# Fitting a minibinder to a bacterial sensor domain

How can one small protein cover a leucine-rich helix and also satisfy the polar groups in the loops nearby? Hydrocarbon surfaces need a matching shape, while backbone amides and polar side chains need hydrogen-bond partners to replace the water they lose. This site poses both problems. It belongs to a bacterial transcriptional regulator LacI/GalR-like sensor domain-containing protein.

Target sequence: MFTPHPLHDVDHEHLIYHSTQRFLEAGHRRIAIMNPPEFLNYTGLRLRGYRRVFADAGLQVDPDLIHNSALSFETGCESMNRFLKLDSPPTAFIAPGVSSALGMLNALQNANLQLGVDVGLIAFEGTRFLGFNSPGISAYHASLEEAGEQLCSLLLRRLGGEPAMALQRVKNAEYRDRGSG

Starting minibinder, 63 residues: RYKDIKYYIDKDTGNLVASAIDKDTGITYRAVLPLPDPDSLQYSGIVIIYAINLDGDERLYIP

Folding the sequences together gives this model.
């Protein structure tokens, strides 16, 4: 990533570390993660966060619990069905985005598994859309309105003479507990 | 010194844009933040700032 420009980013490694750790602390042992394709830079950061939780706990990562795919409702369904067919299925799932999370939820419902009772699911969103589901999906939220307001502030600060290196923001998204994490 | 401070989604690119107009020069400045995953609507990345002069020419902002 070019460094002579301001930065407004989400700490992908930390988000996945915190999501995975949350599930581990809640008593889950087999925690699945769906990601975008490996050639995308932030997929590597997310996988690093996931693997680090297990390393810190002295546990091995099961590669069958990692599925990288294009992101859509349909691939979310396929990814969830893949996880549910494992000999020892996971009880906690991390979805990469909104459409994939909804696809994963759809597959859980088709399998008669109740979110927040039988299994956990945490996703990432830029809107509150996952809160309007029934059931709701717990998510790390990075508000569009906040991003827009912060971008305006960043612009004015840069024009006011602050160097780009002082305008490097990597933030943690806000966790929205909707009963599924 | 700046007026018309706002943000919007650029319909052509899908990027999040913040803009302001310098009252002294009339130059419009645009800060552009990409959407790497349109599915999540989480805007993130490097912020590129452009200056747009009165003729509409867009150039990278270099202070």
């Amino acid at each position: 990533m070019f460094t002579p420009h301001p930065l407004h980013d989400v700490d992908h490694e930390h988000l996945i570390y915190h999501s995975t750790q949350r599930f581990l602390e809640a008593g889950h042992r087999r925690i699945a993660i769906m990601n975008p394709p490996e050639f995308l830079n932030y997929t590597g950061l997310r996988l690093r966060g996931y693997r680090r939780v297990f390393a810190d706990a002295g546990l091995q990562v099961d590669p069958d619990l990692i599925h990288n795919s294009a992101l859509s409702f349909e691939t979310g369904c396929e990814s969830m069905n893949r996880f549910l067919k494992l000999d020892s299925p996971p009880t906690a799932f991390i979805a990469p985005g909104v459409s994939s999370a909804l696809g994963m939820l759809n597959a859980l419902q088709n399998a008669n598994l109740q979110l927040g009772v039988d299994v956990g699911l945490i996703a990432f969103e830029g809107t509150r859309f996952l809160g309007f589901n029934s059931p709701g999906i717990s998510a790390y939220h990075a508000s569009l309105e906040e991003a827009g307001e912060q971008l305006c502030s960043l612009l004015l600060r840069r024009l006011g003479g602050e160097p780009a290196m002082a305008l490097q923001r990597v933030k943690n998204a806000e966790y929205r507990d909707r009963g599924s994490g | 010194r700046y007026k018309d401070i706002k943000y919007y989604i650029d319909k052509d690119t899908g990027n999040l844009v913040a803009s302001a107009i310098d009252k002294d020069t009339g130059i419009t400045y645009r800060a552009v933040l990409p959407l790497p995953d349109p599915d999540s609507l989480q805007y993130s990345g490097i912020v590129i700032i452009y200056a747009i002069n009165l003729d509409g020419d867009e150039r990278l902002y270099i202070p």

Every structure and binding effect described here is a prediction, and nothing has been measured. Each variant is built from the best design so far, the incumbent, and compared with it. Replacements are always in the binder.

## 1. What do Ile5Gln and Leu41Met do together?

The pair is computed to be about neutral, so the starting design remains the incumbent. Both positions lie in loops. Ile5 rests against target Cys152 and Leu156, whereas glutamine keeps only Leu156. Met41 settles onto target Gly126 and Thr127, which leucine only grazes, and binder Pro36 gains contact with target Tyr42. The losses and gains may cancel.

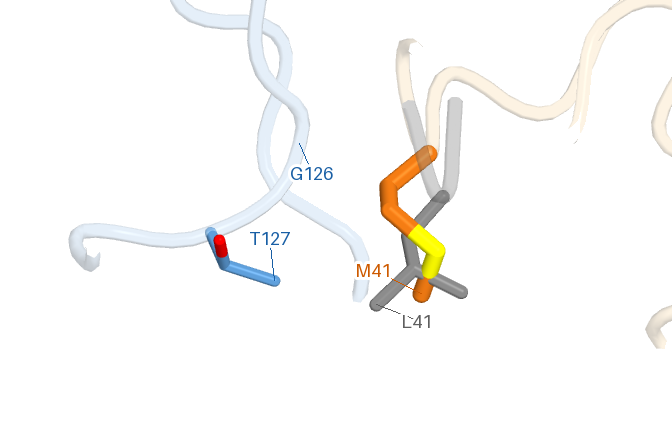
Leu41Met beside target Gly126 and Thr127, with the old side chain gray, the new one orange and target residues blue. Each close-up shows one of several predicted models, with close polar atoms joined by dashes; the description keeps to bonds found in a majority of the models.

## 2. What happens when Gly45Leu adds a side chain to a loop?

This replacement is computed to be strongly unfavorable and is dropped. Gly45 hydrogen-bonds to target His8, backbone to backbone, and with leucine the binder cannot be placed reliably. So close an approach probably leaves little room for a side chain, or requires backbone angles that suit glycine.

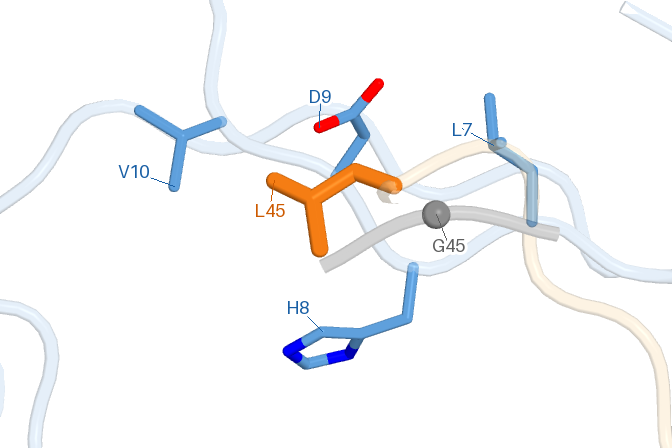
Gly45Leu laid onto the incumbent's pose, with target Leu7, His8, Asp9 and Val10.

## 3. How does Ala31Phe fare in the third strand?

The computed effect is strongly unfavorable, and alanine stays. Its methyl group sits against Leu151 and Leu155 on the target helix, while the phenylalanine variant has no dependable pose. An aromatic ring suits leucines chemically, so the likely difficulty is its size.

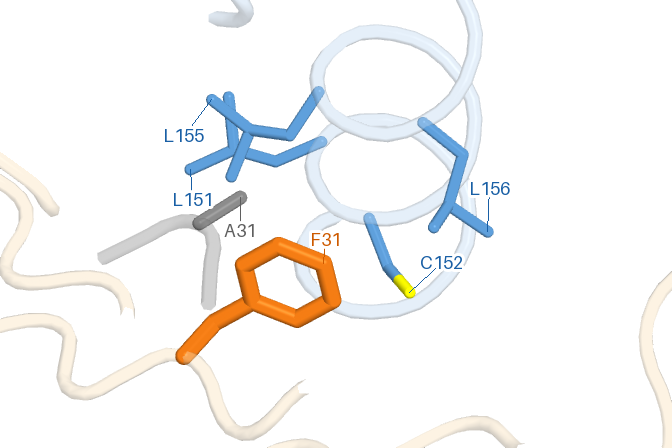
Ala31Phe with target Leu151, Cys152, Leu155 and Leu156.

## 4. What about a flexible side chain there, Ala31Lys?

Lysine is also computed to be strongly unfavorable and is not kept. No trustworthy arrangement replaces alanine's fit against target Leu151 and Leu155. Lysine can bend, but it is still long, and it would bring a charge into a hydrocarbon patch.

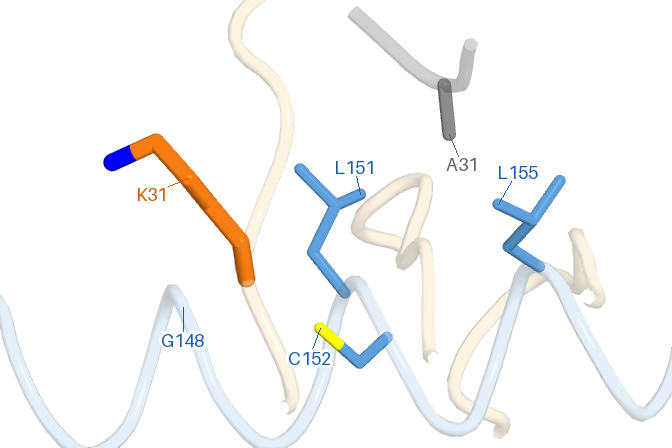
Ala31Lys laid onto the incumbent's pose, with target Gly148, Leu151, Cys152 and Leu155.

## 5. And what about Ala31Val?

Even valine is computed to be strongly unfavorable, leaving the incumbent in place. It is uncharged and only two carbons larger than alanine, yet the binder's position again becomes uncertain. Bulk is what phenylalanine, lysine and valine share, which suggests that the space against target Leu151 and Leu155 holds little more than a methyl group.

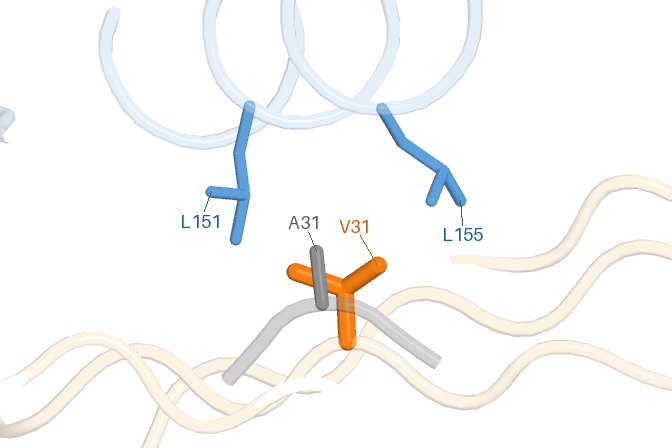
Ala31Val laid onto the incumbent's pose, with target Leu151 and Leu155.

## 6. What does Leu16Lys do in the second strand?

It is computed to be unfavorable and is set aside. Leu16 spans target Leu144, Ala147, Gly148 and Leu151, but lysine holds only Leu144. Binder Leu33 also loses target His8 and Leu151, despite some new contacts elsewhere. The target's small alanine and glycine plausibly form a hollow that a branched hydrocarbon fills better than a slender, charged chain.

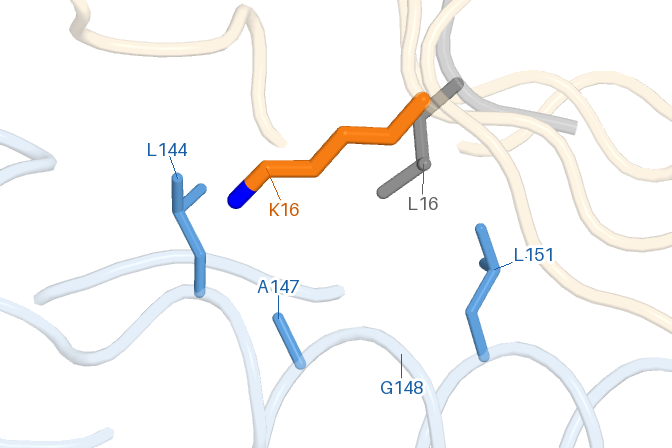
Leu16Lys with target Leu144, Ala147, Gly148 and Leu151.

## 7. How does a loop respond to Pro36Asp?

The replacement is computed to be favorable, and this variant becomes the incumbent. Proline and aspartate both merely brush target Tyr42, so the contacts do not explain the gain. Removing the proline ring may let the loop settle differently.

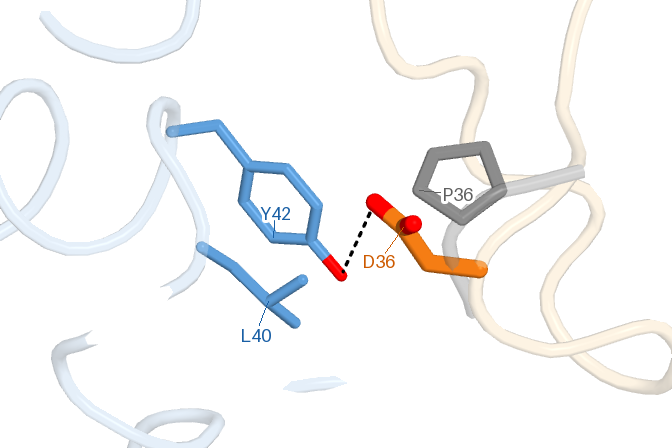
Pro36Asp with target Leu40 and Tyr42.

## 8. What comes of pairing Ala31Met with Tyr61His?

Together they are computed to be strongly unfavorable, and neither is kept. In the incumbent, Ala31 meets target Leu151 and Leu155, and the loop residue Tyr61 meets target Leu159. The variant yields no reliable complex. Crowding at position 31 would fit the earlier results, although His61 may contribute.

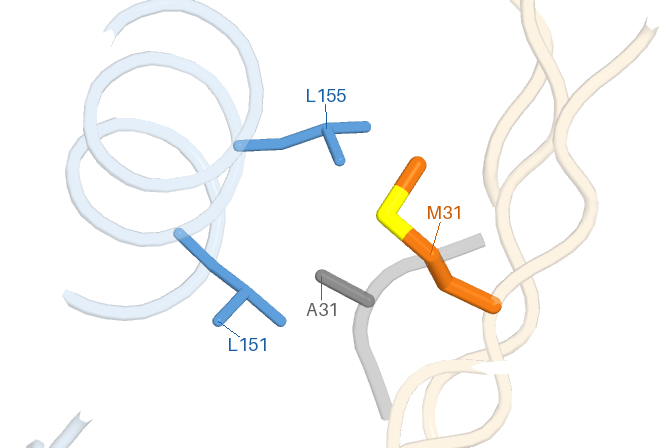
Ala31Met laid onto the incumbent's pose, with target Leu151 and Leu155.

## 9. What does Leu33Met change in the third strand?

The computed effect is roughly neutral, so leucine stays. Leu33 touches target His8 and Leu151, while methionine keeps only His8. The lost contact may matter little because binder Leu16, Ala18, Ala31 and Val47 also surround target Leu151.

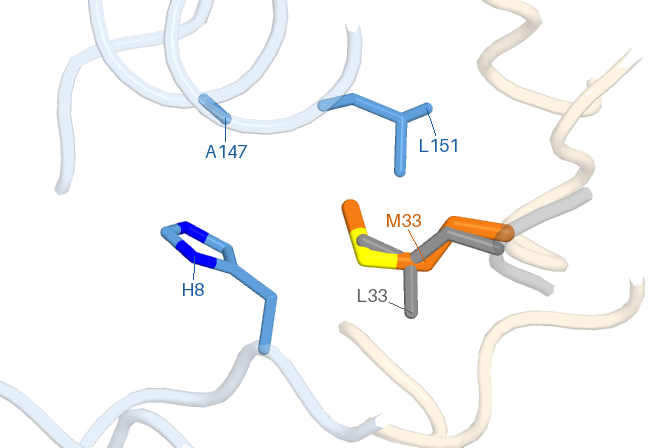
Leu33Met with target His8, Ala147 and Leu151.

## 10. How do the loop replacements Pro38Lys and Leu41Ala fare?

This pair is computed to be favorable, and both join Asp36 in the incumbent. Neither proline nor lysine at position 38 holds a lasting target contact, and position 41 only skims target Gly126 and Thr127 before and after. Binder Ile9 even loses target Leu144. The contacts offer no explanation, and neither replacement can be credited alone.

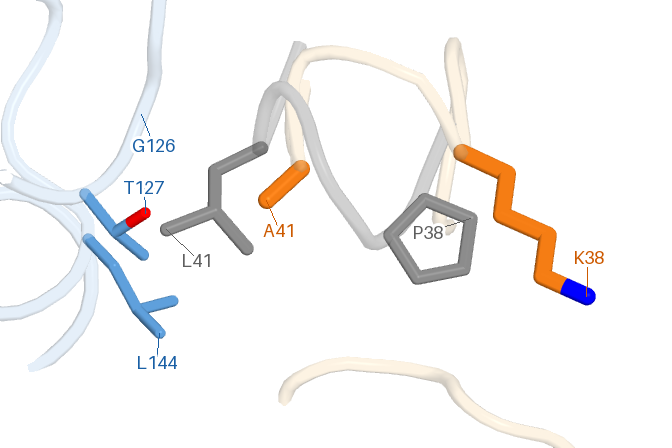
Leu41Ala and Pro38Lys with target Gly126, Thr127 and Leu144.

## 11. What follows from Leu16Ala with Asp37Glu?

The variant is computed to be strongly unfavorable and is discarded. Alanine gives up leucine's broad contact with the target helix, scarcely reaching Leu151, and binder Tyr7 loses target Glu149 and Cys152. In the loop, Asp37 lies against target Tyr42 and hydrogen-bonds to it, whereas the longer glutamate meets target Leu71 instead. Lost packing, the lost bond or both could be responsible.

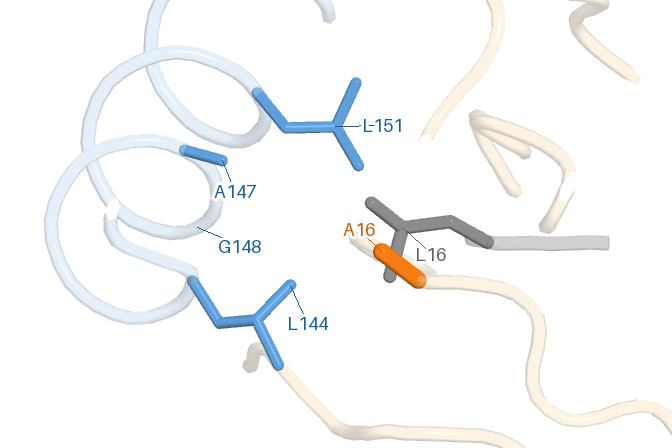
Leu16Ala with target Leu144, Ala147, Gly148 and Leu151.

## 12. What if Ser40Asn and Ser44Asn exchange loop hydroxyls for amides?

The exchange is computed to be unfavorable, so both serines remain. Ser40 hydrogen-bonds to the target backbone at Pro96 and Gly126 and touches Phe124. Asn40 instead lies against target Gly97 and bonds to the backbone of Val98 and Ser99. Ser44 hydrogen-bonds to target Asp9, which Asn44 hardly reaches. Serine's shorter reach may suit the spacing at one or both positions.

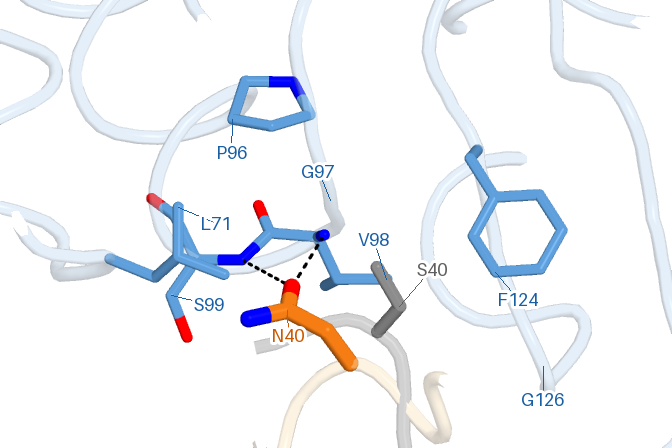
Ser40Asn with target Pro96, Gly97, Val98, Ser99, Phe124 and Gly126.

## 13. Where do Asp36Ile and Ile46Pro lead?

They are computed to be unfavorable and are not carried forward. Both loop positions keep their target partners, Tyr42 for position 36 and His5 for position 46, and binder Ser40 gains a bond to the backbone of target Phe124. The contacts therefore leave the result unexplained. Losing a charge or constraining the backbone with proline might account for it.

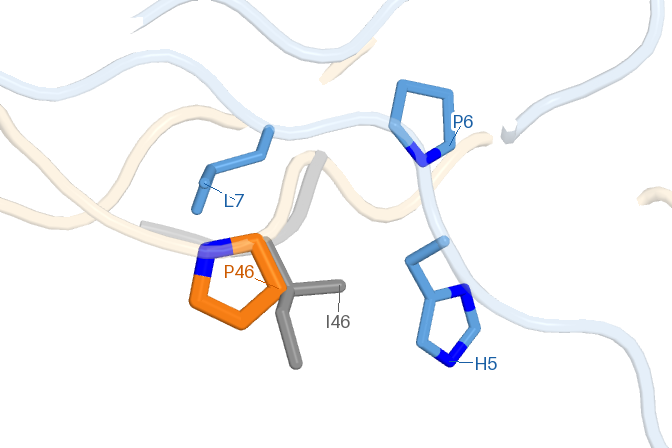
Ile46Pro with target His5, Pro6 and Leu7.

## 14. What is the effect of Val47Asn with Tyr61Leu?

An unfavorable effect is computed, and the incumbent stands. The loop residue Val47 bonds through its backbone to target Pro6 and nestles against Pro6, Leu151 and Leu154. Asparagine adds a hydrogen bond to Pro6 but loses Leu154, and binder Gly45 loses its bond to target His8. Leu61 also lacks tyrosine's contact with target Leu159. The added bond apparently cannot repay the combined losses.

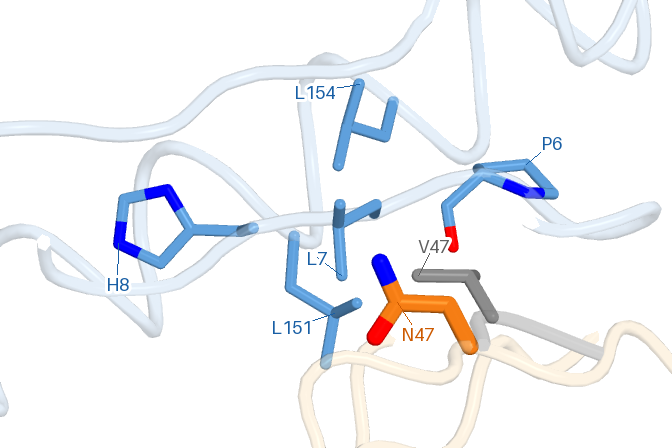
Val47Asn with target Pro6, His8, Leu151 and Leu154.

## 15. How does Ile48Thr fare in the fourth strand?

Threonine is computed to be unfavorable, so isoleucine is retained. Ile48 leans on target His5, while Thr48 makes no persistent contact. Both are beta-branched and suit a strand, which points to the smaller hydrocarbon surface as the likely cost.

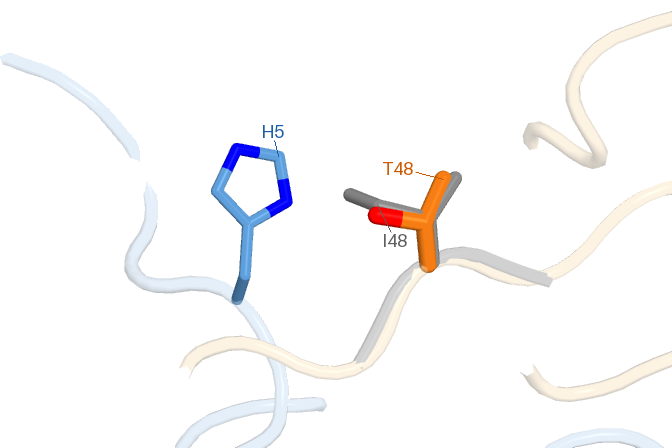
Ile48Thr with target His5.

## 16. What do Val17Ala and Ala20Glu do to the second strand?

Their computed effect is about neutral, and neither is adopted. Position 17 stays at the fringe of target Leu151. Ala20 only grazes target Leu155 and Leu156, whereas glutamate lies along Leu156 and Leu159. Among other shifts, binder Tyr2 loses target Leu159, so the new contact may simply substitute for an old one.

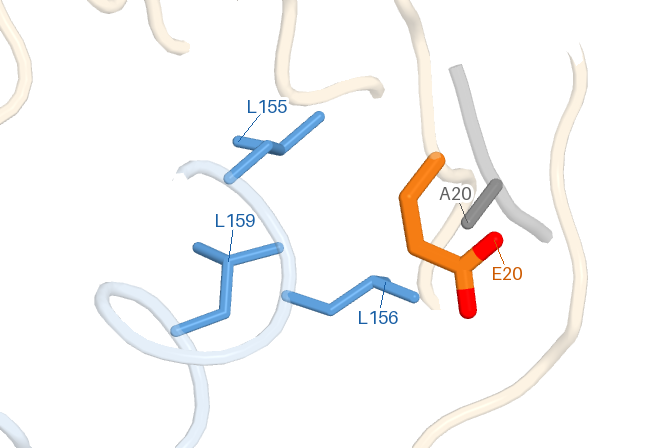
Ala20Glu with target Leu155, Leu156 and Leu159.

## 17. What happens with Leu16Arg?

Arginine is computed to be strongly unfavorable and is rejected. Where leucine covers the patch around target Ala147 and Gly148, arginine makes only glancing contact with Leu144, Glu145 and Leu151. Binder Tyr7 loses target Glu149 and Cys152, and binder Leu33 loses target His8. Taken with lysine and alanine, this suggests that position 16 needs both bulk and nonpolar character.

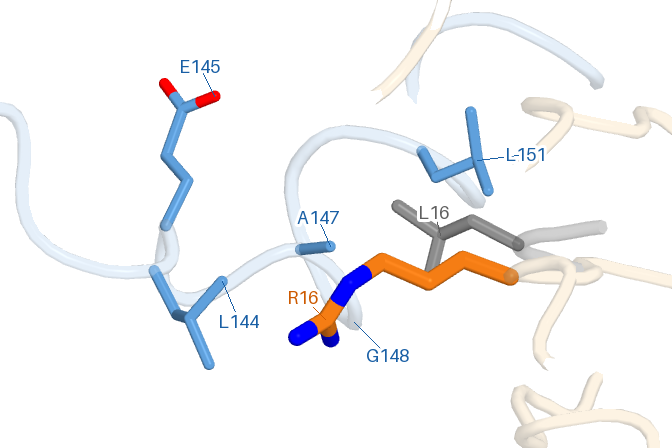
Leu16Arg with target Leu144, Glu145, Ala147, Gly148 and Leu151.

## 18. What if Gln42Asn shortens a loop side chain by one carbon?

The shorter amide is computed to be favorable and enters the incumbent. Gln42 rests only on target Phe124. Asparagine keeps that contact, adds target Tyr42 and Leu71, and hydrogen-bonds to target Arg46 and the backbone of Pro96. Binder Asp36, Asp37 and Asp39 gain contacts with target Leu40, Leu71 and Val98 respectively, although binder Leu33 loses target His8. The shorter chain probably lets the amide find partners while the loop seats more closely.

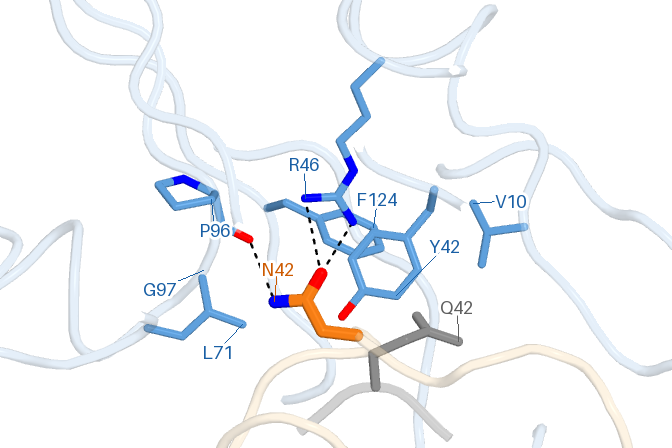
Gln42Asn with target Tyr42, Arg46, Leu71, Pro96 and Phe124.

## What does this target want from a binder?

The best design overall carries Pro36Asp, Pro38Lys, Leu41Ala and Gln42Asn, all in one loop. It is computed to be far more favorable than the start, and its interface is predicted with confidence.

Final sequence: RYKDIKYYIDKDTGNLVASAIDKDTGITYRAVLPLDDKDSANYSGIVIIYAINLDGDERLYIP

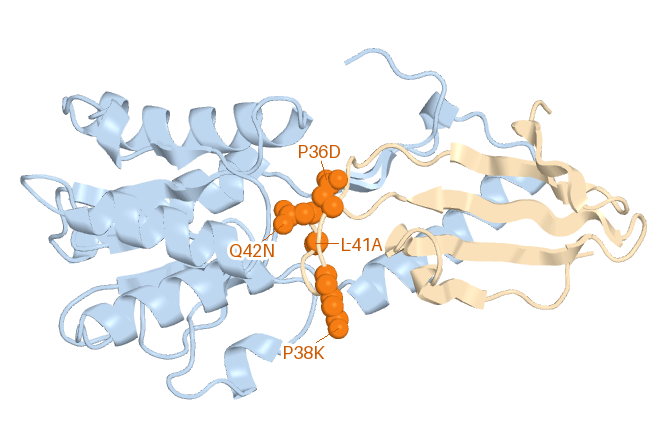
The whole final complex, with the target pale blue, the binder pale orange and the side chains that differ from the start as orange spheres.

Against the target helix from Leu144 to Leu159, the predictions favor nonpolar side chains of closely matched size, above all leucine at binder position 16 and alanine at 31. Binder Tyr2, Ile5, Tyr7, Ala18, Tyr29, Ile49 and Tyr61 extend that surface, though most are untested here.

Along the target's N-terminal segment, they favor backbone pairing through binder Gly45 and Val47. Isoleucine is preferred to threonine at position 48, although its contact with target His5 does not persist in the final model.

In the binder's long loop, they favor compact polar residues: Asp36, Asn42 and, on evidence from paired replacements only, Asp37, Ser40 and Ser44. Binder Asp39 adds hydrogen bonds to target Gly126 and Thr127, while binder Lys38 and Ala41 are supported only as a pair.

The predictions argue against enlarging binder Ala31, putting bulk at Gly45, or placing a positive charge at Leu16, and probably against shrinking Leu16 or making Val47 polar.